The target was the ferric uptake regulation protein from Bacillota.

Target sequence: MSISKEKFKEMLKEKGLKVTNQRLLVLEVLADHRDRHMTAEDIYDLVKEDYPEIGLATIYRTVQLLLEMQLVDRINLDDGCVRYEIGEFFDGEERHHHHHHLICKTCGKVLPFKDDLLDELERHIEDATGFHVLDHELKFYGQCKECLERQNSTEKHVEV

Starting binder sequence: SRYDTPRYRRLRRIFFLYHPPLFNREADRALAEADDDASDDEENRIIERVGDRLFDRFLAALAQ

In silico complex, binder last:
């Protein structure tokens, strides 16, 4: 389901941010290309199609601001490039979570995963050790549904 | 131009990934001096000038 422009404006206002053209366009580009984990330069190239006078420094500032407000999330892939995706801004809670990532070893697909059970784990860690958990990040490596279905037609079992 | 080469873009990426607090602080200072009713385009031009200035200093430091 696509996110409306009015929803983006609402979320910017809720976070105390001025509604600006570049902020809306960055959010729209990320929402329209959820299957791409884009670098800031990728975002710049797409935003420039609708806002030709935009500069790269403005894109970097915009992405950093949206990241700090949790409207955008950062993902680090094994390729050494920092990439971004639309965040879970429908979670109006004060919690601050990275998306967890499921990485297909066969096709390279990266899928988001979010699970409240890890909040319980953080609470347990704090109770048991006194360590105050500020954040966590999990990556799971395996096979996506499509690759697994292809392998099951030709193999006895799936390896992890 | 030198601003469009792959090498230059890589160096800009490195700069902005490792210096966001400096850049944002300088941008905030420059925007605070702008008119309260500045357009998005005016604010973005200010941000670009700050970015260019700081990136040029970064490049000069690397050349030493």
């Amino acid at each position: 389901m696509s996110i409306s422009k009015e929803k983006f404006k609402e979320m910017l206002k809720e976070k105390g941010l001025k509604v600006t053209n570049q902020r809306l366009l960055v959010l729209e580009v990320l929402a329209d290309h959820r299957d791409r984990h884009m670098t800031a330069e990728d975002i710049y190239d797409l935003v420039k199609e609708d806002y030709p006078e935009i500069g790269l420094a403005t894109i970097y500032r915009t992405v950093q601001l949206l990241l700090e407000m949790q409207l955008v999330d950062r993902i680090n892939l094994d390729d050494g490039c920092v990439r971004y995706e639309i965040g879970e801004f429908f979670d109006g809670e004060e919690r601050h979570h990275h998306h967890h990532h499921l990485i297909c070893k066969t096709c390279g697909k990266v899928l988001p995963f979010k699970d409240d059970l890890l909040d319980e784990l953080e609470r347990h860690i704090e109770d048991a050790t006194g360590f105050h958990v500020l954040d966590h990040e999990l990556k799971f490596y395996g096979q996506c549904k499509e690759c697994l279905e292809r392998q099951n037609s030709t193999e006895k079992h799936v390896e992890v | 131009s030198r601003y469009d080469t792959p090498r230059y873009r890589r160096l800009r990426r490195i700069f902005f990934l490792y210096h966001p607090p400096l850049f944002n602080r300088e941008a905030d200072r420059a925007l605070a001096e702008a008119d309260d009713d500045a357009s998005d385009d005016e604010e973005n031009r200010i941000i670009e000038r700050v970015g260019d200035r700081l990136f040029d200093r970064f490049l000069a430091a690397l050349a030493q």

All structures and binding effects described here were predicted by computer, not measured in a laboratory.

## Mutant 1: Glu48Leu

Glu48Leu, in the binder's third helix, gave a large predicted loss in binding. The glutamate had hydrogen-bonded to the backbone of target Leu56, Ala57 and Thr58, and to the Thr58 side chain. These residues began a helix, where exposed backbone NH groups typically welcome a negative charge. Leucine's side chain could accept no hydrogen bonds, which may explain why the mutant could not be placed reliably on the target. The starting design remained the parent sequence.

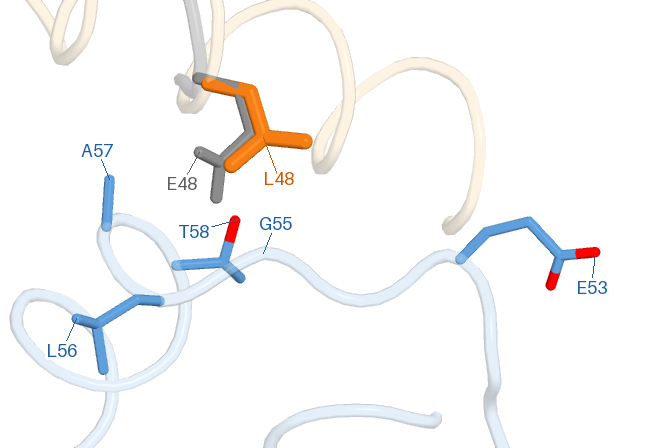
Binder Glu48Leu, with the old side chain in gray, the new one in orange, and target Glu53, Gly55, Leu56, Ala57 and Thr58 in blue. These views use one predicted model apiece and draw its polar contacts as dashes; the discussion ignores those that don't recur across predictions.

## Mutant 2: Ile47Thr

Ile47Thr, one position earlier, made a better predicted binder. Isoleucine had rested against target Ala57, Thr58 and Arg61, whereas threonine kept only Thr58. Binder Asn24 now reached target Arg61, and binder Asn44 traded hydrogen bonds with target Gln22 and Tyr51 for bonding to the Glu53 backbone. The smaller, more polar side chain may have let its neighbours settle more favorably. This mutant became the parent sequence.

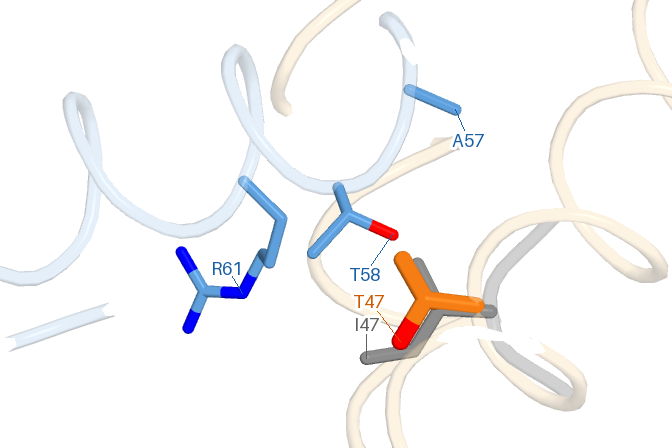
Binder Ile47Thr beside target Ala57, Thr58 and Arg61.

## Mutant 3: Asp40Glu

Asp40Glu, in the third helix, was predicted to diminish binding sharply. Glutamate preserved the contacts with target Thr20 and Asn21 and also leaned on Gln22. Elsewhere, however, hydrogen bonds disappeared between the binder's Ala38 backbone and target Lys18, and between binder Asn44 and the target's Glu53 backbone. Since the charge was unchanged, the extra length probably disturbed the fit.

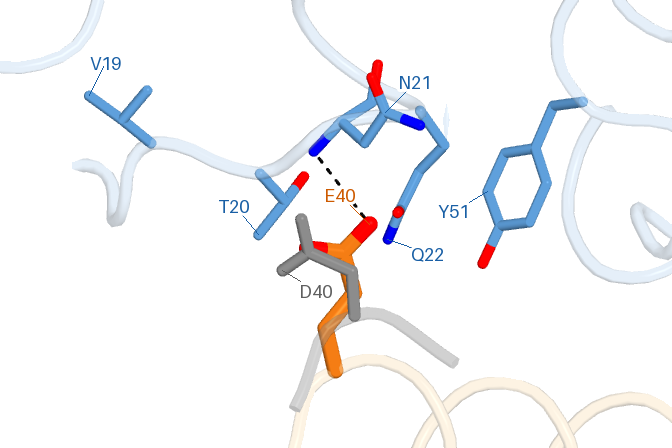
Binder Asp40Glu with target Val19, Thr20, Asn21, Gln22 and Tyr51.

## Mutant 4: Phe16Ile

Phe16Ile, in the first helix, produced a poorer predicted binder. The phenylalanine ring had lain against target Ala57 and Tyr60, while isoleucine found no lasting contact. Being hydrophobic was apparently not enough here, as the shorter, branched side chain lacked the ring's reach and flat face.

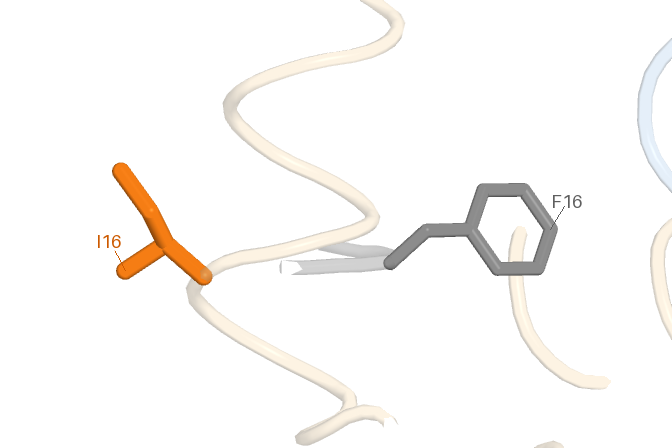
Binder Phe16Ile, with the old binder overlaid on the new pose and no target residue near enough to draw.

## Mutant 5: Asn44Gln

A predicted loss followed Asn44Gln, in the third helix. Like asparagine, glutamine hydrogen-bonded to target Thr58 and the backbone of Glu53 and Gly55, and touched Ile54. It even added packing against target Tyr51 and Thr58. The contacts therefore did not explain the loss, although fitting a longer amide into the same site may have carried a cost.

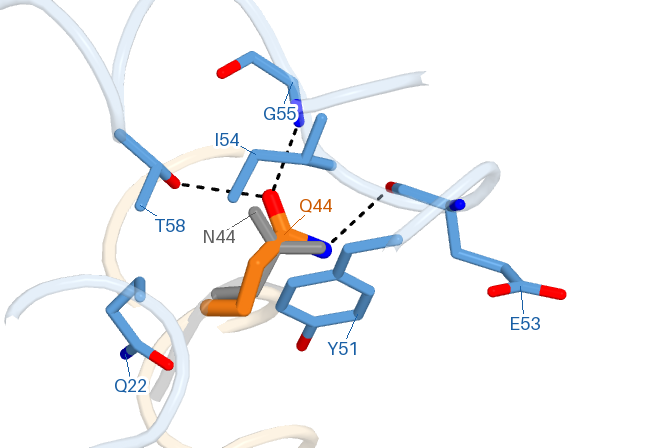
Binder Asn44Gln among target Gln22, Tyr51, Glu53, Ile54, Gly55 and Thr58.

## Mutant 6: Glu48Ser

Glu48Ser was predicted to diminish binding. Serine only grazed target Gly55, Ala57 and Thr58, and the glutamate's hydrogen bonds to the start of that target helix were gone. Taken with the leucine mutant, this suggested that the site needed both reach and a hydrogen-bond acceptor, ideally a charged one.

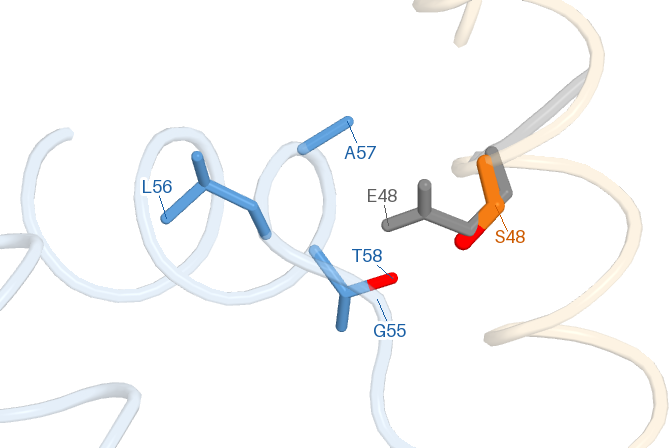
Binder Glu48Ser facing target Gly55, Leu56, Ala57 and Thr58.

## Mutant 7: Asp4Asn

Asp4Asn, in the loop near the binder's N-terminus, brought a predicted loss. Neither residue held a consistent contact with the target, though binder Thr47 replaced binder Asn24 against target Arg61. The mutation removed a negative charge with little change in shape, but no direct contact accounted for the result.

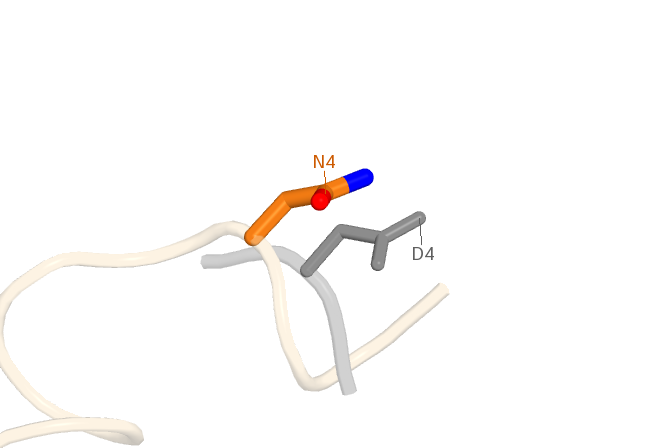
Binder Asp4Asn, with no target residue close enough to be shown.

## Mutant 8: Ala27Tyr

With Ala27Tyr, in the second helix, the design became a poorer predicted binder. Alanine had only brushed target Arg61, and tyrosine made fuller contact with it. Meanwhile, binder Asn24 lost that arginine and binder Phe23 lost target Ala57. The bulky ring seemed to have gained its place at its neighbours' expense.

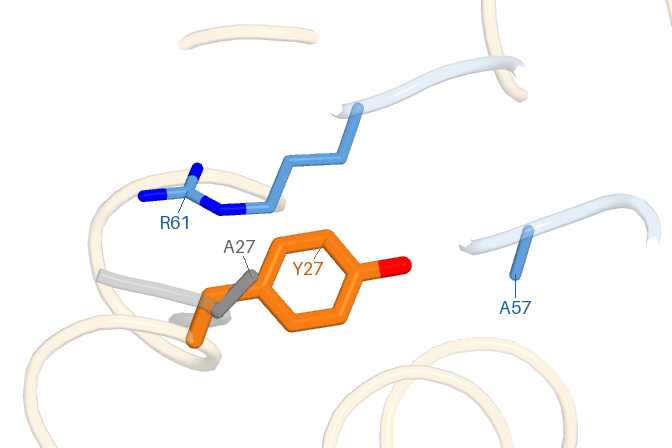
Binder Ala27Tyr next to target Ala57 and Arg61.

## Mutant 9: Gly51Asn

The binder mutation Gly51Asn, in the third helix, led to a predicted loss. Asparagine pressed against target Ala57, which glycine had scarcely reached. However, the backbone of binder Asn44 lost its hydrogen bond to target Thr58, and binder Asn24 left target Arg61. Adding a side chain here may have nudged the helix out of position.

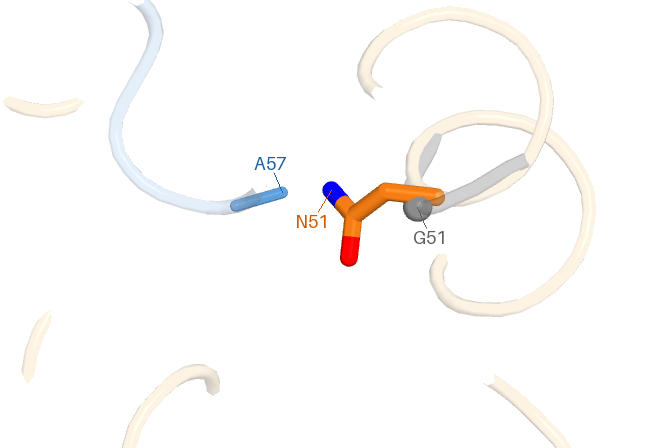
Binder Gly51Asn opposite target Ala57.

## Mutant 10: Phe23Tyr

Phe23Tyr, in the second helix, yielded a far poorer predicted binder. The ring still lay against target Ala57 and Arg61, and tyrosine added a hydrogen bond to the Ala57 backbone. These contacts offered no clear reason for so large a loss. One possibility was that taking the hydroxyl out of water cost more than its new bond returned.

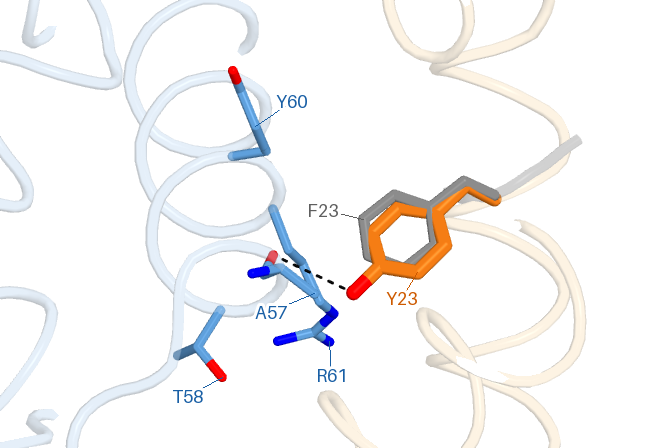
Binder Phe23Tyr with target Ala57, Thr58, Tyr60 and Arg61.

## Mutant 11: Asp41Arg

Asp41Arg, a charge reversal in the binder's third helix, was predicted to diminish binding. Aspartate had hydrogen-bonded to target Tyr51, whereas arginine merely skimmed Tyr51 and Glu53. Although that glutamate offered an opposite charge, no salt bridge formed. The long, flexible side chain apparently gave up a defined bond for little in return.

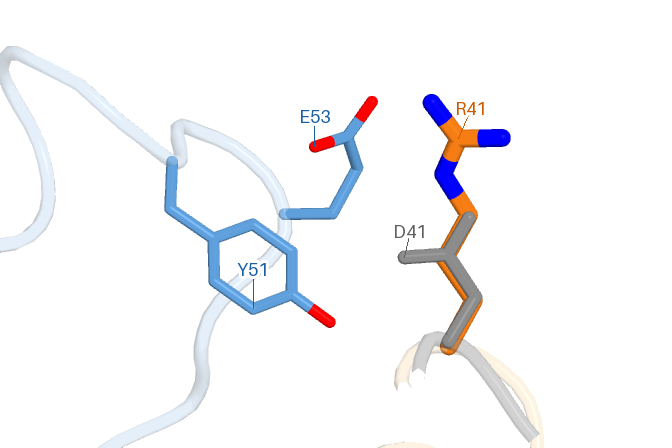
Binder Asp41Arg near target Tyr51 and Glu53.

## Mutant 12: Asn44Asp

Asn44Asp caused a large predicted loss, and no dependable bound arrangement emerged. Asparagine had hydrogen-bonded to target Thr58 and the backbone of Glu53 and Gly55, with an amide able both to donate and to accept. Aspartate matched its size but lacked the donor, and probably brought a negative charge too close to backbone carbonyl oxygens.

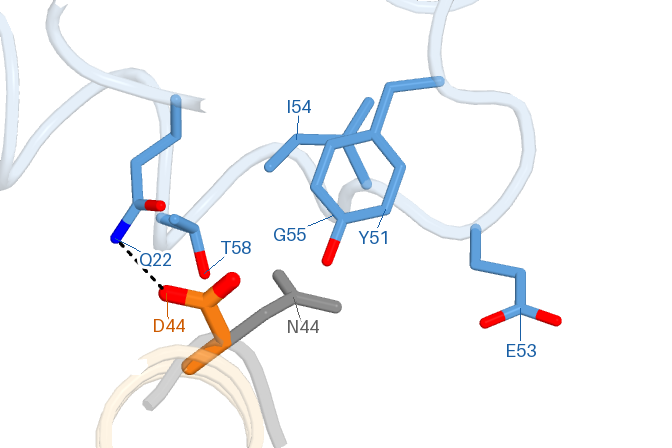
Binder Asn44Asp with target Gln22, Tyr51, Glu53, Ile54, Gly55 and Thr58.

## Mutant 13: Asn44His

Asn44His made a much poorer predicted binder. Histidine kept the hydrogen bond to the target's Gly55 backbone but lost those to Glu53 and Thr58, while binder Glu48 shifted a backbone bond from target Leu56 to Gly55. Together, the glutamine, aspartate and histidine mutants suggested that this site depended on both the length and the bonding pattern of asparagine.

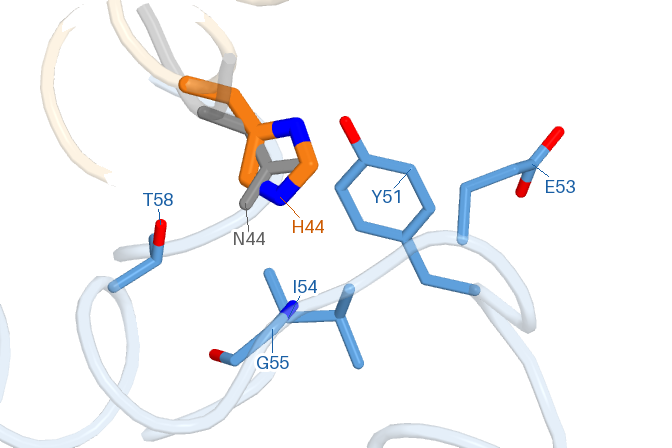
Binder Asn44His beside target Tyr51, Glu53, Ile54, Gly55 and Thr58.

## Mutant 14: Tyr18Arg

Tyr18Arg, in the binder's first helix, was predicted to boost binding greatly. Neither side chain had a persistent target contact. The difference appeared at binder Asp4, which now nestled against target Tyr44 and Leu56 and hydrogen-bonded to the Leu56 backbone. The benefit thus seemed indirect, perhaps arising from altered charge or positioning of the helix, though the contacts did not reveal how. The mutation joined Ile47Thr in the parent sequence.

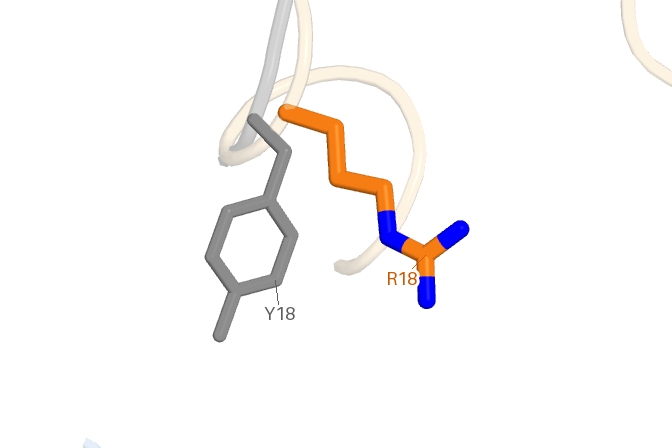
Binder Tyr18Arg, with no target residue within drawing distance.

## Mutant 15: Leu17Phe

Leu17Phe, in the first helix, resulted in a predicted loss. Both side chains touched target Val82, and no other contact changed, so the cause was unclear. The larger, stiffer ring may simply have matched this small hydrophobic spot on a target strand less well.

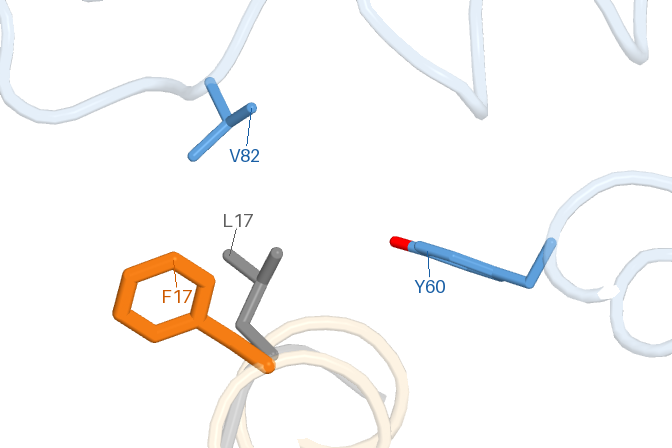
Binder Leu17Phe near target Tyr60 and Val82.

## Mutant 16: Asn24Trp

Asn24Trp, in the second helix, was predicted to diminish binding severely. Tryptophan retained the contacts with target Arg61 and Gln64 and extended to Leu65. Yet binder Asp4 lost its hold on target Tyr44 and Leu56, and binder Thr47 moved against target Arg61. The large nonpolar ring may have shifted the binder enough to undo contacts elsewhere.

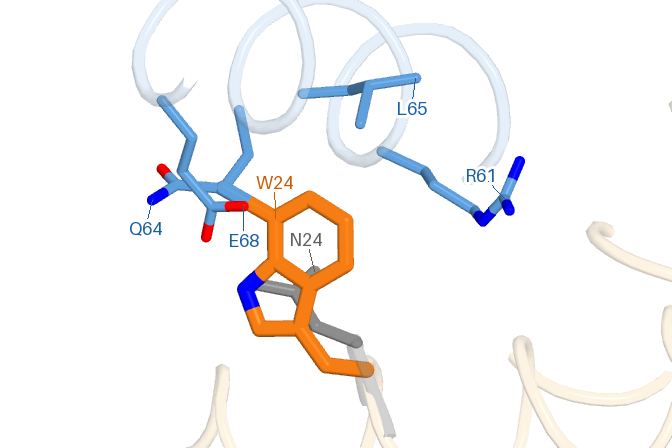
Binder Asn24Trp alongside target Arg61, Gln64, Leu65 and Glu68.

## Mutant 17: Glu43Thr

A large predicted loss came with Glu43Thr, in the third helix. Glutamate had formed a salt bridge with target Lys18, while the short, neutral threonine touched target Thr20 instead. Backbone hydrogen bonds from binder Ala38 to target Lys18 and from binder Asn44 to target Thr58 also vanished. The charge pair had probably steadied this whole stretch of the binder.

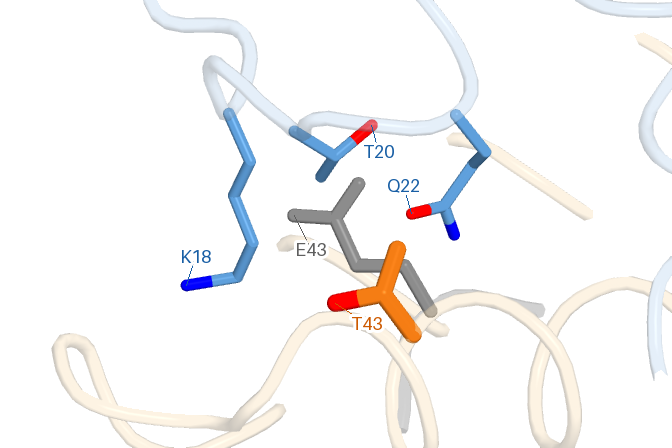
Binder Glu43Thr with target Lys18, Thr20 and Gln22.

## Mutant 18: Arg9Asp

Arg9Asp, in the first helix, gave a far poorer predicted binder. Arginine had lain along target Glu41 and formed a salt bridge with target Asp45. Aspartate maintained no contact, and binder Asp4 came away from target Tyr44 and Leu56. The acidic patch had likely gone from attracting this position to repelling it.

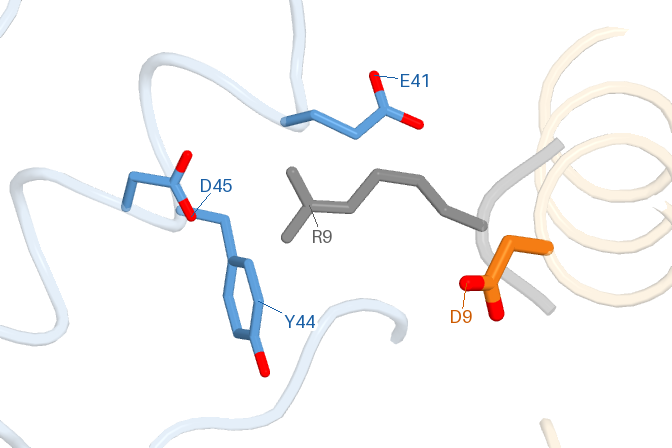
Binder Arg9Asp facing target Glu41, Tyr44 and Asp45.

## Mutant 19: Asn24Leu

Asn24Leu produced a large predicted loss. Leucine still touched target Arg61 and Gln64, but, as with tryptophan, binder Asp4 lost its target contacts and binder Thr47 met Arg61. Because leucine was close to asparagine in size, bulk alone could not explain both mutants. A preference for a polar side chain beside these polar target residues fitted better.

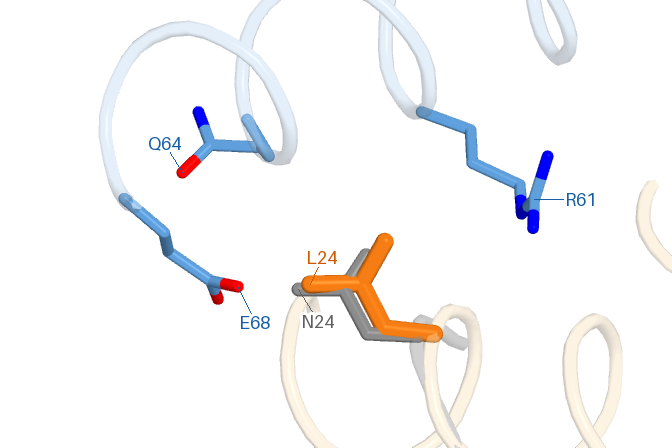
Binder Asn24Leu next to target Arg61, Gln64 and Glu68.

## What the predictions favored

The best design carried Ile47Thr and Tyr18Arg. It was a far better predicted binder than the starting design, and its interface was modelled with confidence.

Final binder sequence: SRYDTPRYRRLRRIFFLRHPPLFNREADRALAEADDDASDDEENRITERVGDRLFDRFLAALAQ

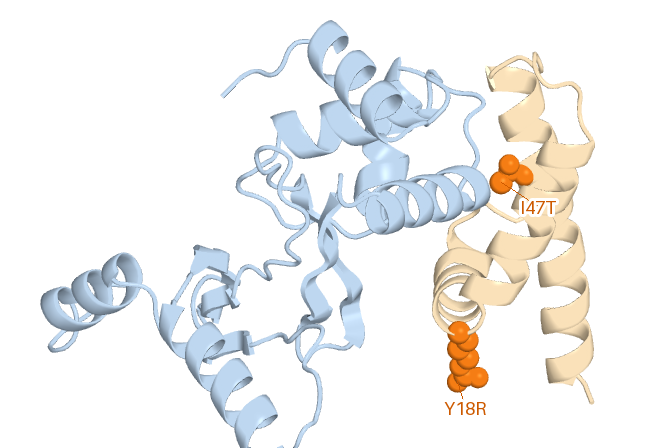
The whole final complex, with the target in pale blue, the binder in pale orange, and the Ile47Thr and Tyr18Arg side chains as orange spheres.

On the binder's third helix, the predictions favored precisely sized polar side chains. Glu48 capped the target helix beginning at Leu56, and binder Asn44 bonded to the preceding target loop and to Thr58. Binder Asp40, Asp41 and Glu43 engaged target Asn21, Tyr51 and Lys18, respectively. Smaller residues fared better nearby, with threonine at binder position 47, glycine at 51 and, on the second helix, alanine at 27.

On the first two helices, the predictions favored phenylalanine at binder positions 16 and 23 around target Ala57, leucine at 17 against target Val82, and asparagine at 24 beside target Arg61 and Gln64. They also favored a positive charge at binder position 9, facing target Asp45. Binder Arg13 and Asp28 formed salt bridges with target Glu41 and Arg61, though neither was varied. Arginine at binder position 18 apparently helped from outside the interface, and aspartate was preferred to asparagine at position 4.

The predictions disfavored removing or reversing the binder's interface charges, lengthening its Asp40 or Asn44, replacing its amides at 24 and 44, adding a hydroxyl to its Phe23, and adding bulk near target Ala57 and Arg61. An extra local contact often came with a predicted loss, so what this target appeared to reward was a side chain that fitted its own site and left the surrounding hydrogen bonds and salt bridges in place.